The target is an MmcQ/YjbR family DNA-binding protein from Eubacteriales: MTGRELTGLCLTWPDAYEDYPFGDEWAVLRHRGTHKIFAMVFEREGKLLMNLKCEPMQAEFWRKVHPQVTPGYHMNKTHWNTIDVNGGLEEETLRGMIDHSWELTAPRERRKSR

Our starting binder is a nanobody of 125 residues: QVQLQESGGGLVQAGGSLRLSCTTSGFTFSNAFASWFRQAPGEEREFVGAINWSTGRTDYADSVKGRFTISRDNAKNTFYLQMNSLKTEDTAVYYCAALALRRRHSPGRTFDLYWGQGTQVTVSS

The two are predicted to dock like this:
Amino acid sequence: MTGRELTGLCLTWPDAYEDYPFGDEWAVLRHRGTHKIFAMVFEREGKLLMNLKCEPMQAEFWRKVHPQVTPGYHMNKTHWNTIDVNGGLEEETLRGMIDHSWELTAPRERRKSR
Amino acid sequence: QVQLQESGGGLVQAGGSLRLSCTTSGFTFSNAFASWFRQAPGEEREFVGAINWSTGRTDYADSVKGRFTISRDNAKNTFYLQMNSLKTEDTAVYYCAALALRRRHSPGRTFDLYWGQGTQVTVSS
């Protein structure tokens, strides 16, 4: 999977858009309404990497059980993981991690009964 | 309600074998990572091994490679840790855990993390 393919995949989530606040080396994926980051796509040492937000205990679990998951690079290490996208990770697993990050960073819709 | 429960712990002589079971209820293992961790007194919880439920791929901590094997039985919603050639340093509380991908109301899917309560394994010299 290439960086453009991965960025394109992230853009299939609702209200997602790409931003380049640090130049073209880092793609930042945000929610359109709040501008909160749910993914960052970059390359380092020949690897395609992605930062994703994760519940702290689940983040630690991923790091223990999956060698492709490490503490967030240049992010809060309690809430963010870095994923080696081409390191043998199944696509359905990757999609699940992206969805988890997107959900955690999405605005909550207020219900009429609330 | 999702639950994990370990069983099979106990006292065993060094060089012996033990088989731990983790019985799950309340979800179907689909695209799940099932895992064993252990914790000795005064130490942090240590990764033992994991199995990707969909592919069957396993990974193990270096300290247990070649001695421990993880397996699964989908019909019983159970996964196992077979421990062979046990050493005194394998003494710990063993925990099973699962990271499982579940469908959401919307089109996305997400992971949830579940832990068992732990079972004591004691290896005597």

The site is mostly helical. On one side, the target offers a hydrophobic patch of Met57, Phe61, Trp62 and Val65. On the other lies an acidic stretch, with Glu92, Asp99 and Glu103. The nanobody meets it with its three CDR loops and some framework, and we number each chain sequentially, with no antibody scheme. Every structure and outcome here is computed, and none is measured. We compare each variant with the baseline, the best design so far.

The A50S variant is predicted to bind the target about as well as the start. In CDR2, Ala50 rests against the target's Val65, while serine only grazes it. The hydroxyl finds no evident use beside this nonpolar residue, and we keep alanine.

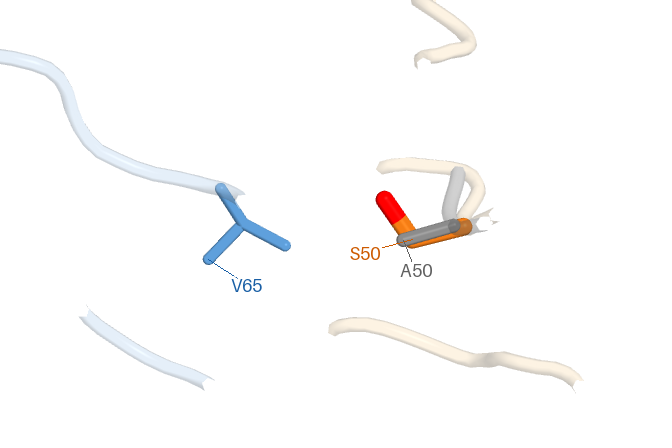
A50S beside target Val65, with the old side chain gray, the new one orange and the target blue. Only one of the repeated predictions is pictured each time, with dashes for its possible hydrogen bonds; a bond that most other predictions lack is treated as absent in the text.

R104Y/F111Q probably impairs predicted binding. In CDR3, Arg104 forms salt bridges with target Asp99 and Glu103, and Phe111 covers target Trp62, Thr93 and Gly96. The variant cannot be placed reliably, so we only infer a cost from removing the charge, the ring at 111, or both.

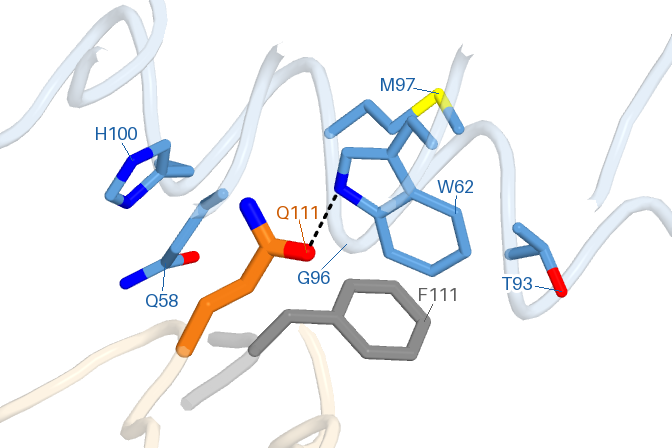
F111Q near target Trp62, Thr93 and Gly96.

Modeling suggests that, with S35R/L99I/F111R, the binder loses affinity. Ser35 in CDR1 and Leu99 in CDR3 both touch target Phe61, and Leu99 shares target Trp62 with Phe111. No dependable pose emerges, but two long, charged arginines seem ill suited to this aromatic surface.

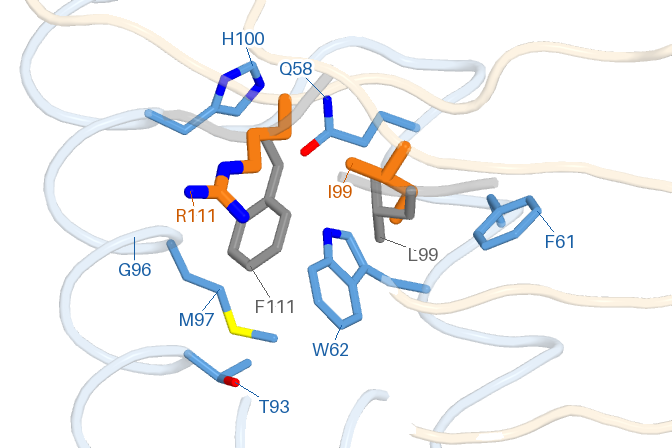
F111R and L99I, laid onto the baseline pose, near target Phe61 and Trp62.

Carrying F111I/D112T/L113V, the binder forms a weaker predicted interaction than the baseline. Its Asp112 only brushes target Gln58, whereas Leu113 lies against target Met57, Gln58 and Phe61. The new pose is uncertain, though smaller side chains at 111 and 113 may leave gaps.

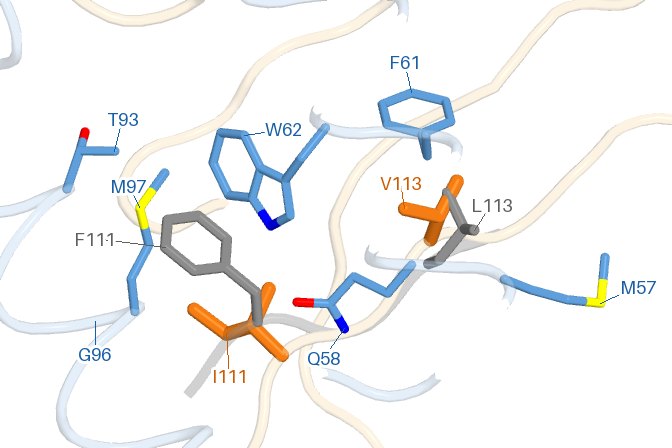
F111I and L113V, laid onto the baseline pose, near target Met57, Phe61 and Trp62.

In the predictions, F33Y/F111W appears to boost binding greatly, and it becomes our baseline. In CDR1, Tyr33 keeps target Trp62, adds Phe61, and hydrogen-bonds to His66 where phenylalanine only leaned on it. Trp111 retains the old ring's contacts, reaches target Met97, and gains hydrogen bonds to target His100 and the Thr93 backbone. Both changes add a polar group to an aromatic contact, but we cannot divide the credit between them.

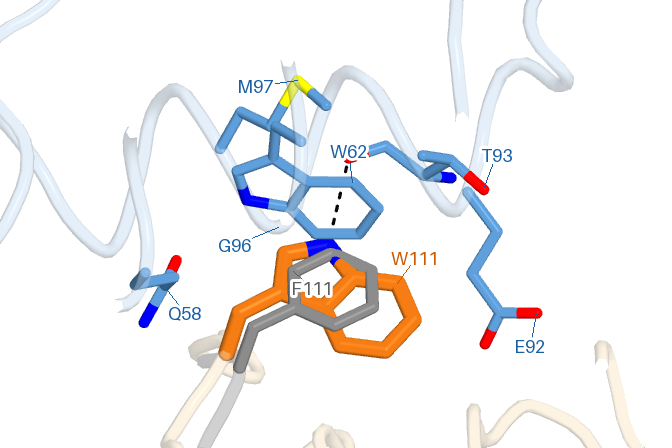
F111W among target Trp62, Thr93, Gly96 and Met97.

Given H105S/W111F, the variant is expected to fall far short of the baseline in binding. Position 105 trades contact with target Arg114 for hydrogen bonds to target Ser113. Phe111 gives up target Met97 and the bond to the Thr93 backbone. That suggests tryptophan's larger ring and its NH matter, although the change is not isolated.

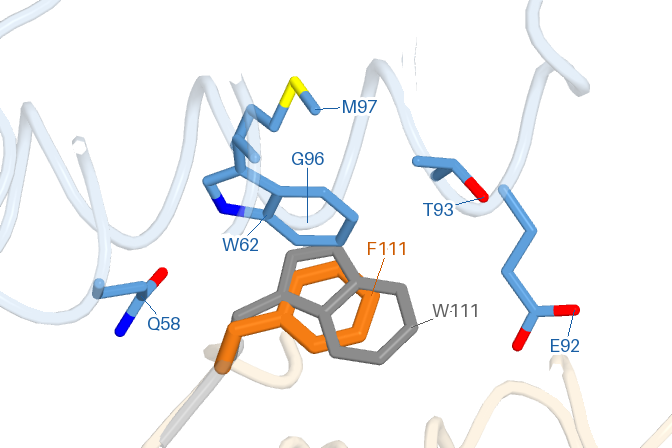
W111F among target Trp62, Thr93 and Met97.

The D59F/W111D variant is predicted to bind far worse. Position 59 in CDR2 touches target Val65 either way. Asp111, however, loses tryptophan's network and just skims target Gln58, and the pose shifts. A small carboxylate is presumably a poor substitute for a broad ring.

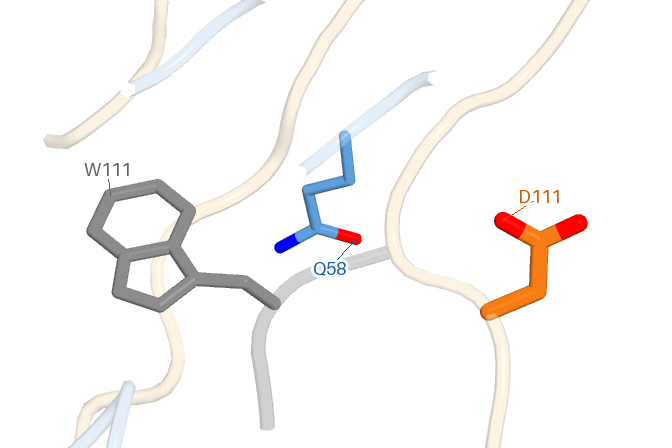
W111D beside target Gln58, with the old binder laid onto the new pose.

L113V probably impairs modeled binding severely. In this baseline Leu113 contacts target Met57, and with valine the binder has no trustworthy placement. Notice that this single change removes just one carbon and moves the branch toward the backbone, so leucine's reach or shape seems important.

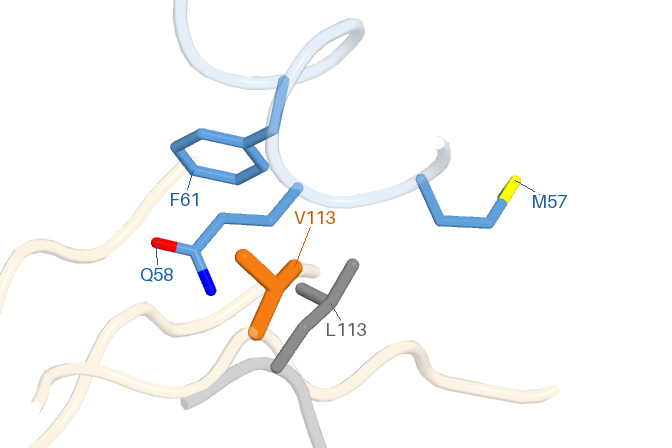
L113V near target Met57, Gln58 and Phe61.

Modeling suggests that A50F/W111S costs the binder a great deal of affinity. Position 50 switches from target Phe61 to Val65, which binder Phe47 and Asp59 stop touching. Ser111 hydrogen-bonds to target Gln58 and Gly96 but abandons Trp62, Thr93 and Met97. Those polar bonds apparently cannot make up for the lost packing.

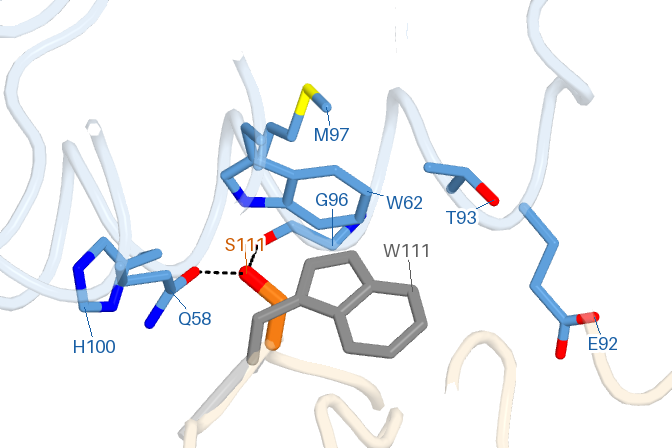
W111S near target Gln58, Trp62 and Gly96.

With R104N/H105R/W111N, the computed interaction is far weaker than the baseline's. Asn104 touches target Trp13 in place of arginine's salt bridge to Asp99, and position 105 moves from target Arg114 to Thr12, Trp13 and Asp99. Asn111 holds no lasting contact. The pose shifts, and the framework lets go of target Met57.

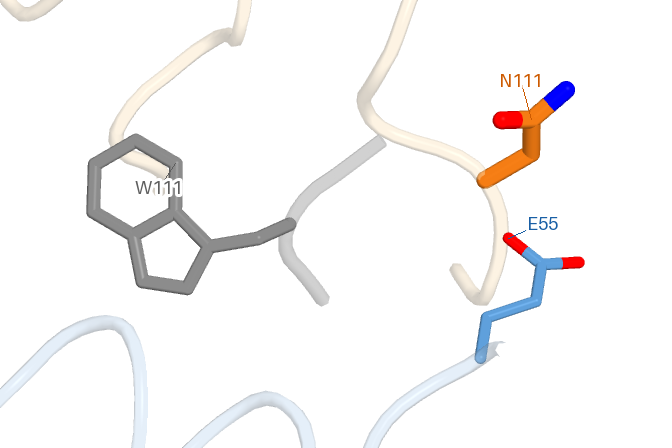
W111N with target Glu55, the old binder laid onto the new pose.

N52K appears to boost predicted binding, and we carry it forward. Asn52 in CDR2 has no stable partner, whereas lysine forms a salt bridge with Glu90 in a target loop. Its length and positive charge plausibly explain the gain, since it is the only change.

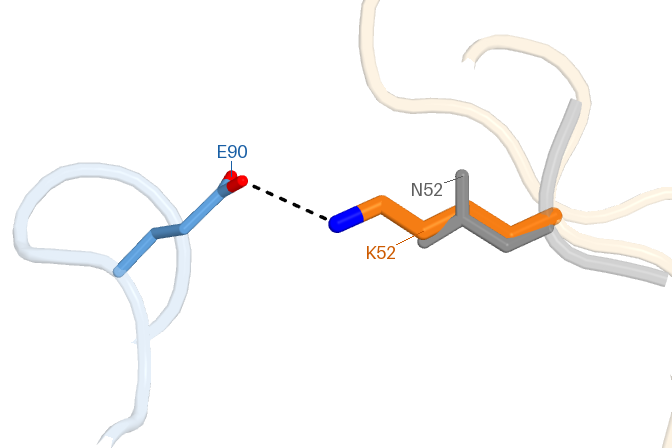
N52K beside target Glu90.

Given L99F, we expect binding to fall well below this new baseline. Leu99 touches target Gln58, Phe61 and Trp62. Phenylalanine misses Trp62, and binder Ser35 and Phe37 lose their hold on target Phe61. The rigid ring may fit this space less well than leucine and push its neighbors away.

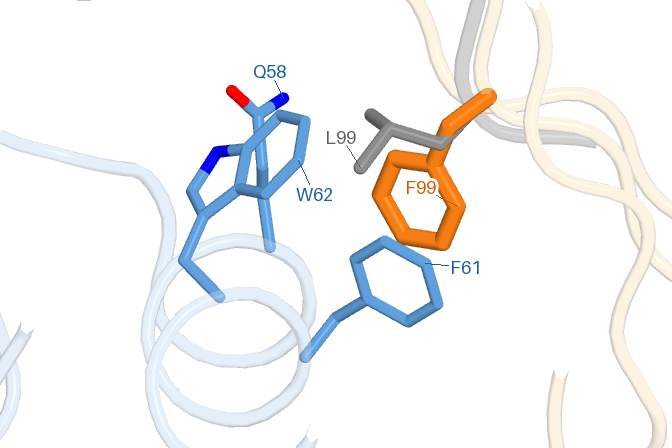
L99F among target Gln58, Phe61 and Trp62.

The D59M/L99Y/D112E variant is also predicted to bind far worse. Met59 still meets target Val65, and Glu112 has no steady partner, where Asp112 sat near target Glu103. Tyr99 hydrogen-bonds to the backbone of target Gln58 but, like phenylalanine, loses Trp62. Again, a ring at 99 looks like a poor fit.

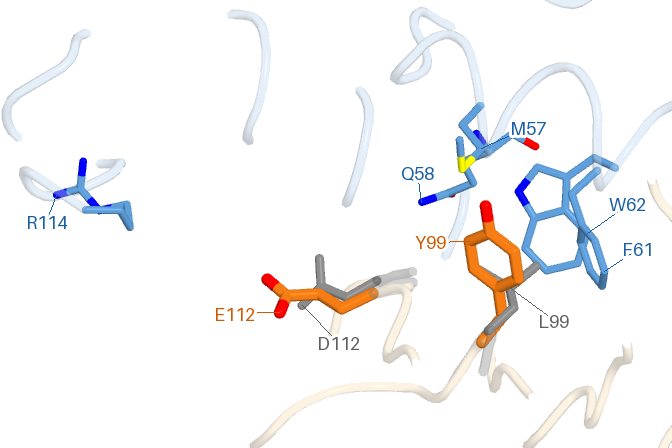
L99Y and D112E with target Gln58, Phe61, Trp62 and Arg114.

L99V/L113Y probably weakens computed binding sharply. Both leucines lie against target Phe61, with Leu99 also on Trp62 and Leu113 on Met57. Shrinking one and enlarging the other may spoil that fit, but the pose is too doubtful to tell.

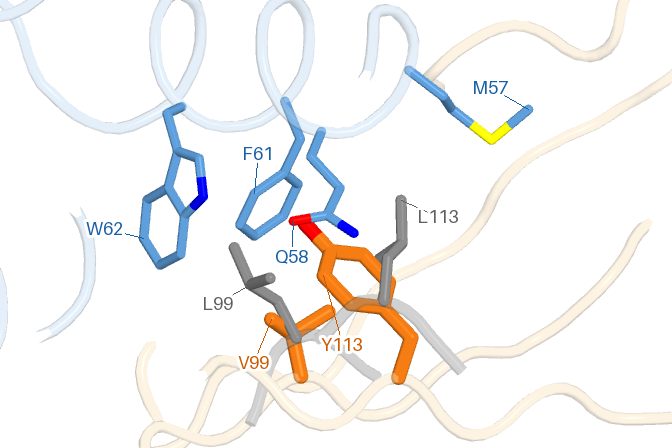
L113Y and L99V near target Met57, Phe61 and Trp62.

Modeling suggests that, with H105S/G108W/D112R, the binder gains affinity, so all three changes enter the baseline. Position 105 has no steady contact before or after. Where Gly108 touched nothing consistently, tryptophan lies across target Thr12, Trp13 and Pro14. At 112, a negative charge near target Glu103 becomes a salt bridge with it, although binder Arg102 loses its own bridge there. The added surface, the charge reversal or both could be responsible.

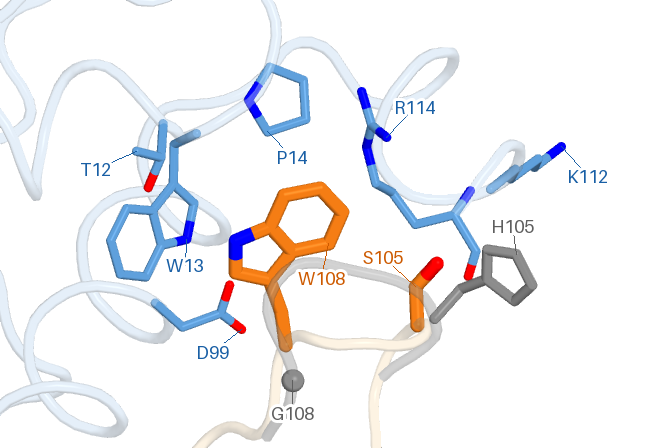
G108W and H105S with target Thr12, Trp13, Pro14 and Arg114.

Carrying R57W/W108M, the binder makes a weaker modeled interaction than the baseline. In CDR2, Arg57 hydrogen-bonds to the backbone of target Val65, while tryptophan simply rests on that residue. Met108 keeps target Trp13 but loses Thr12 and Pro14, perhaps because a slender chain covers less than a ring.

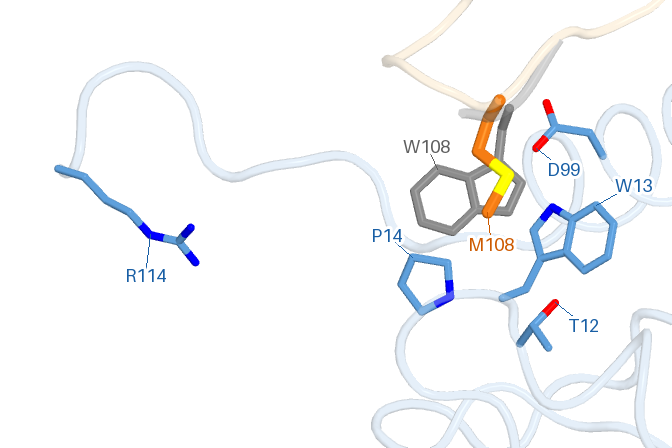
W108M beside target Thr12, Trp13 and Pro14.

In the predictions, Y33I/R57W/L101Y appears to compromise binding badly. It removes the side chains that hydrogen-bond to target His66 and the Val65 backbone, and enlarges Leu101, which sits against target Glu92. Without a reliable pose, we cannot say which matters most.

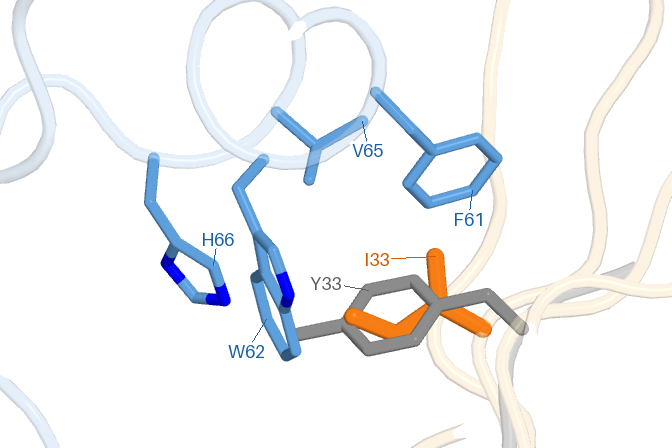
Y33I near target Phe61, Trp62 and His66.

Given K52R/R109K, the variant is expected to roughly equal the baseline in binding. Position 52 keeps its salt bridge to target Glu90, and 109 keeps its bridge to target Glu92, though it loses some packing. Charge seems to count for more here than which residue carries it. The baseline stays.

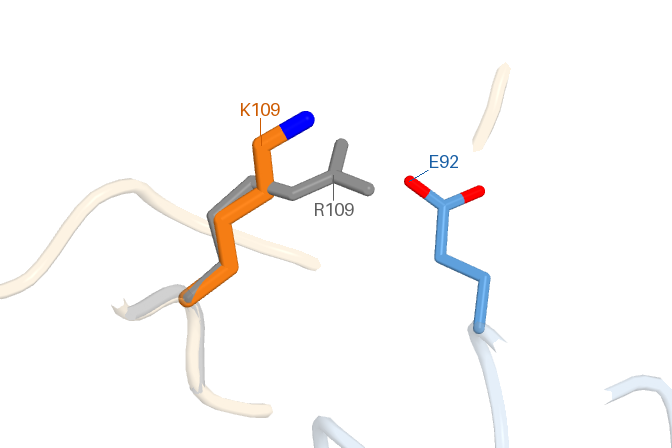
R109K beside target Glu92.

The N31R/W108V/T110N variant is predicted to bind worse. Arg31 turns asparagine's hydrogen bond with target Glu92 into a salt bridge, but binder Arg109 loses its own. Asn110 extends threonine's hydrogen bonding from target His100 to Asp99 and Glu103. Val108, meanwhile, leaves target Thr12, Trp13 and Pro14 for Asp99. The losses seem to outweigh the new polar contacts.

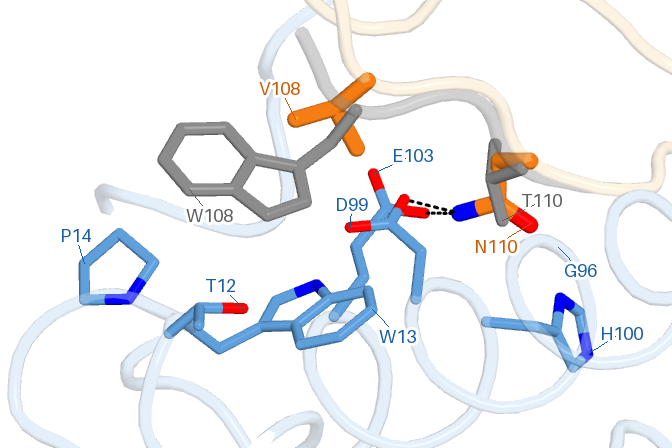
T110N and W108V with target Trp13, Asp99, His100 and Glu103.

So our best design carries F33Y/N52K/H105S/G108W/F111W/D112R and is predicted, with a confident interface, to bind far better than the start: QVQLQESGGGLVQAGGSLRLSCTTSGFTFSNAYASWFRQAPGEEREFVGAIKWSTGRTDYADSVKGRFTISRDNAKNTFYLQMNSLKTEDTAVYYCAALALRRRSSPWRTWRLYWGQGTQVTVSS

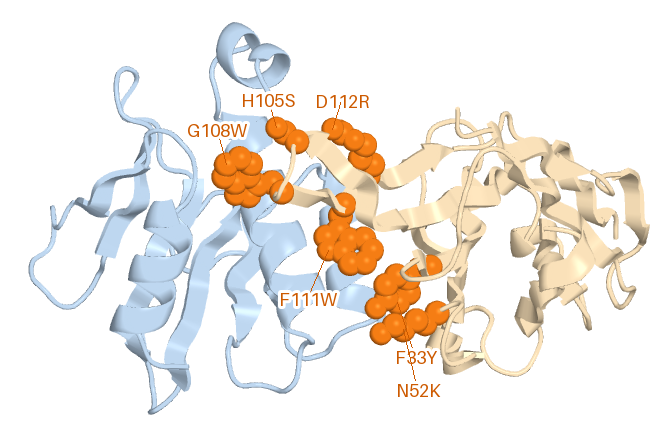
The final complex, with the target pale blue, the binder pale orange and the side chains that differ from the start as orange spheres.

What does this target want from a binder? At the center, the predictions favor aromatics that also hydrogen-bond: Trp111 against target Trp62, Thr93, Gly96 and Met97, and Tyr33 against target Phe61, Trp62 and His66. Beside them, they favor leucine at 99 and 113, fitted to the target's Met57, Phe61 and Trp62 patch.

Around that center, they favor positive side chains at binder positions 52, 104, 109 and 112, facing target Glu90, Asp99, Glu92 and Glu103 respectively, and a broad ring at 108 over target Trp13. Of these outer positions, only 52 is tested alone.

They argue against smaller or charged replacements for Trp111, rings at 99, and shortening Leu113, and they suggest that extra hydrogen bonds are a poor trade for lost aromatic packing.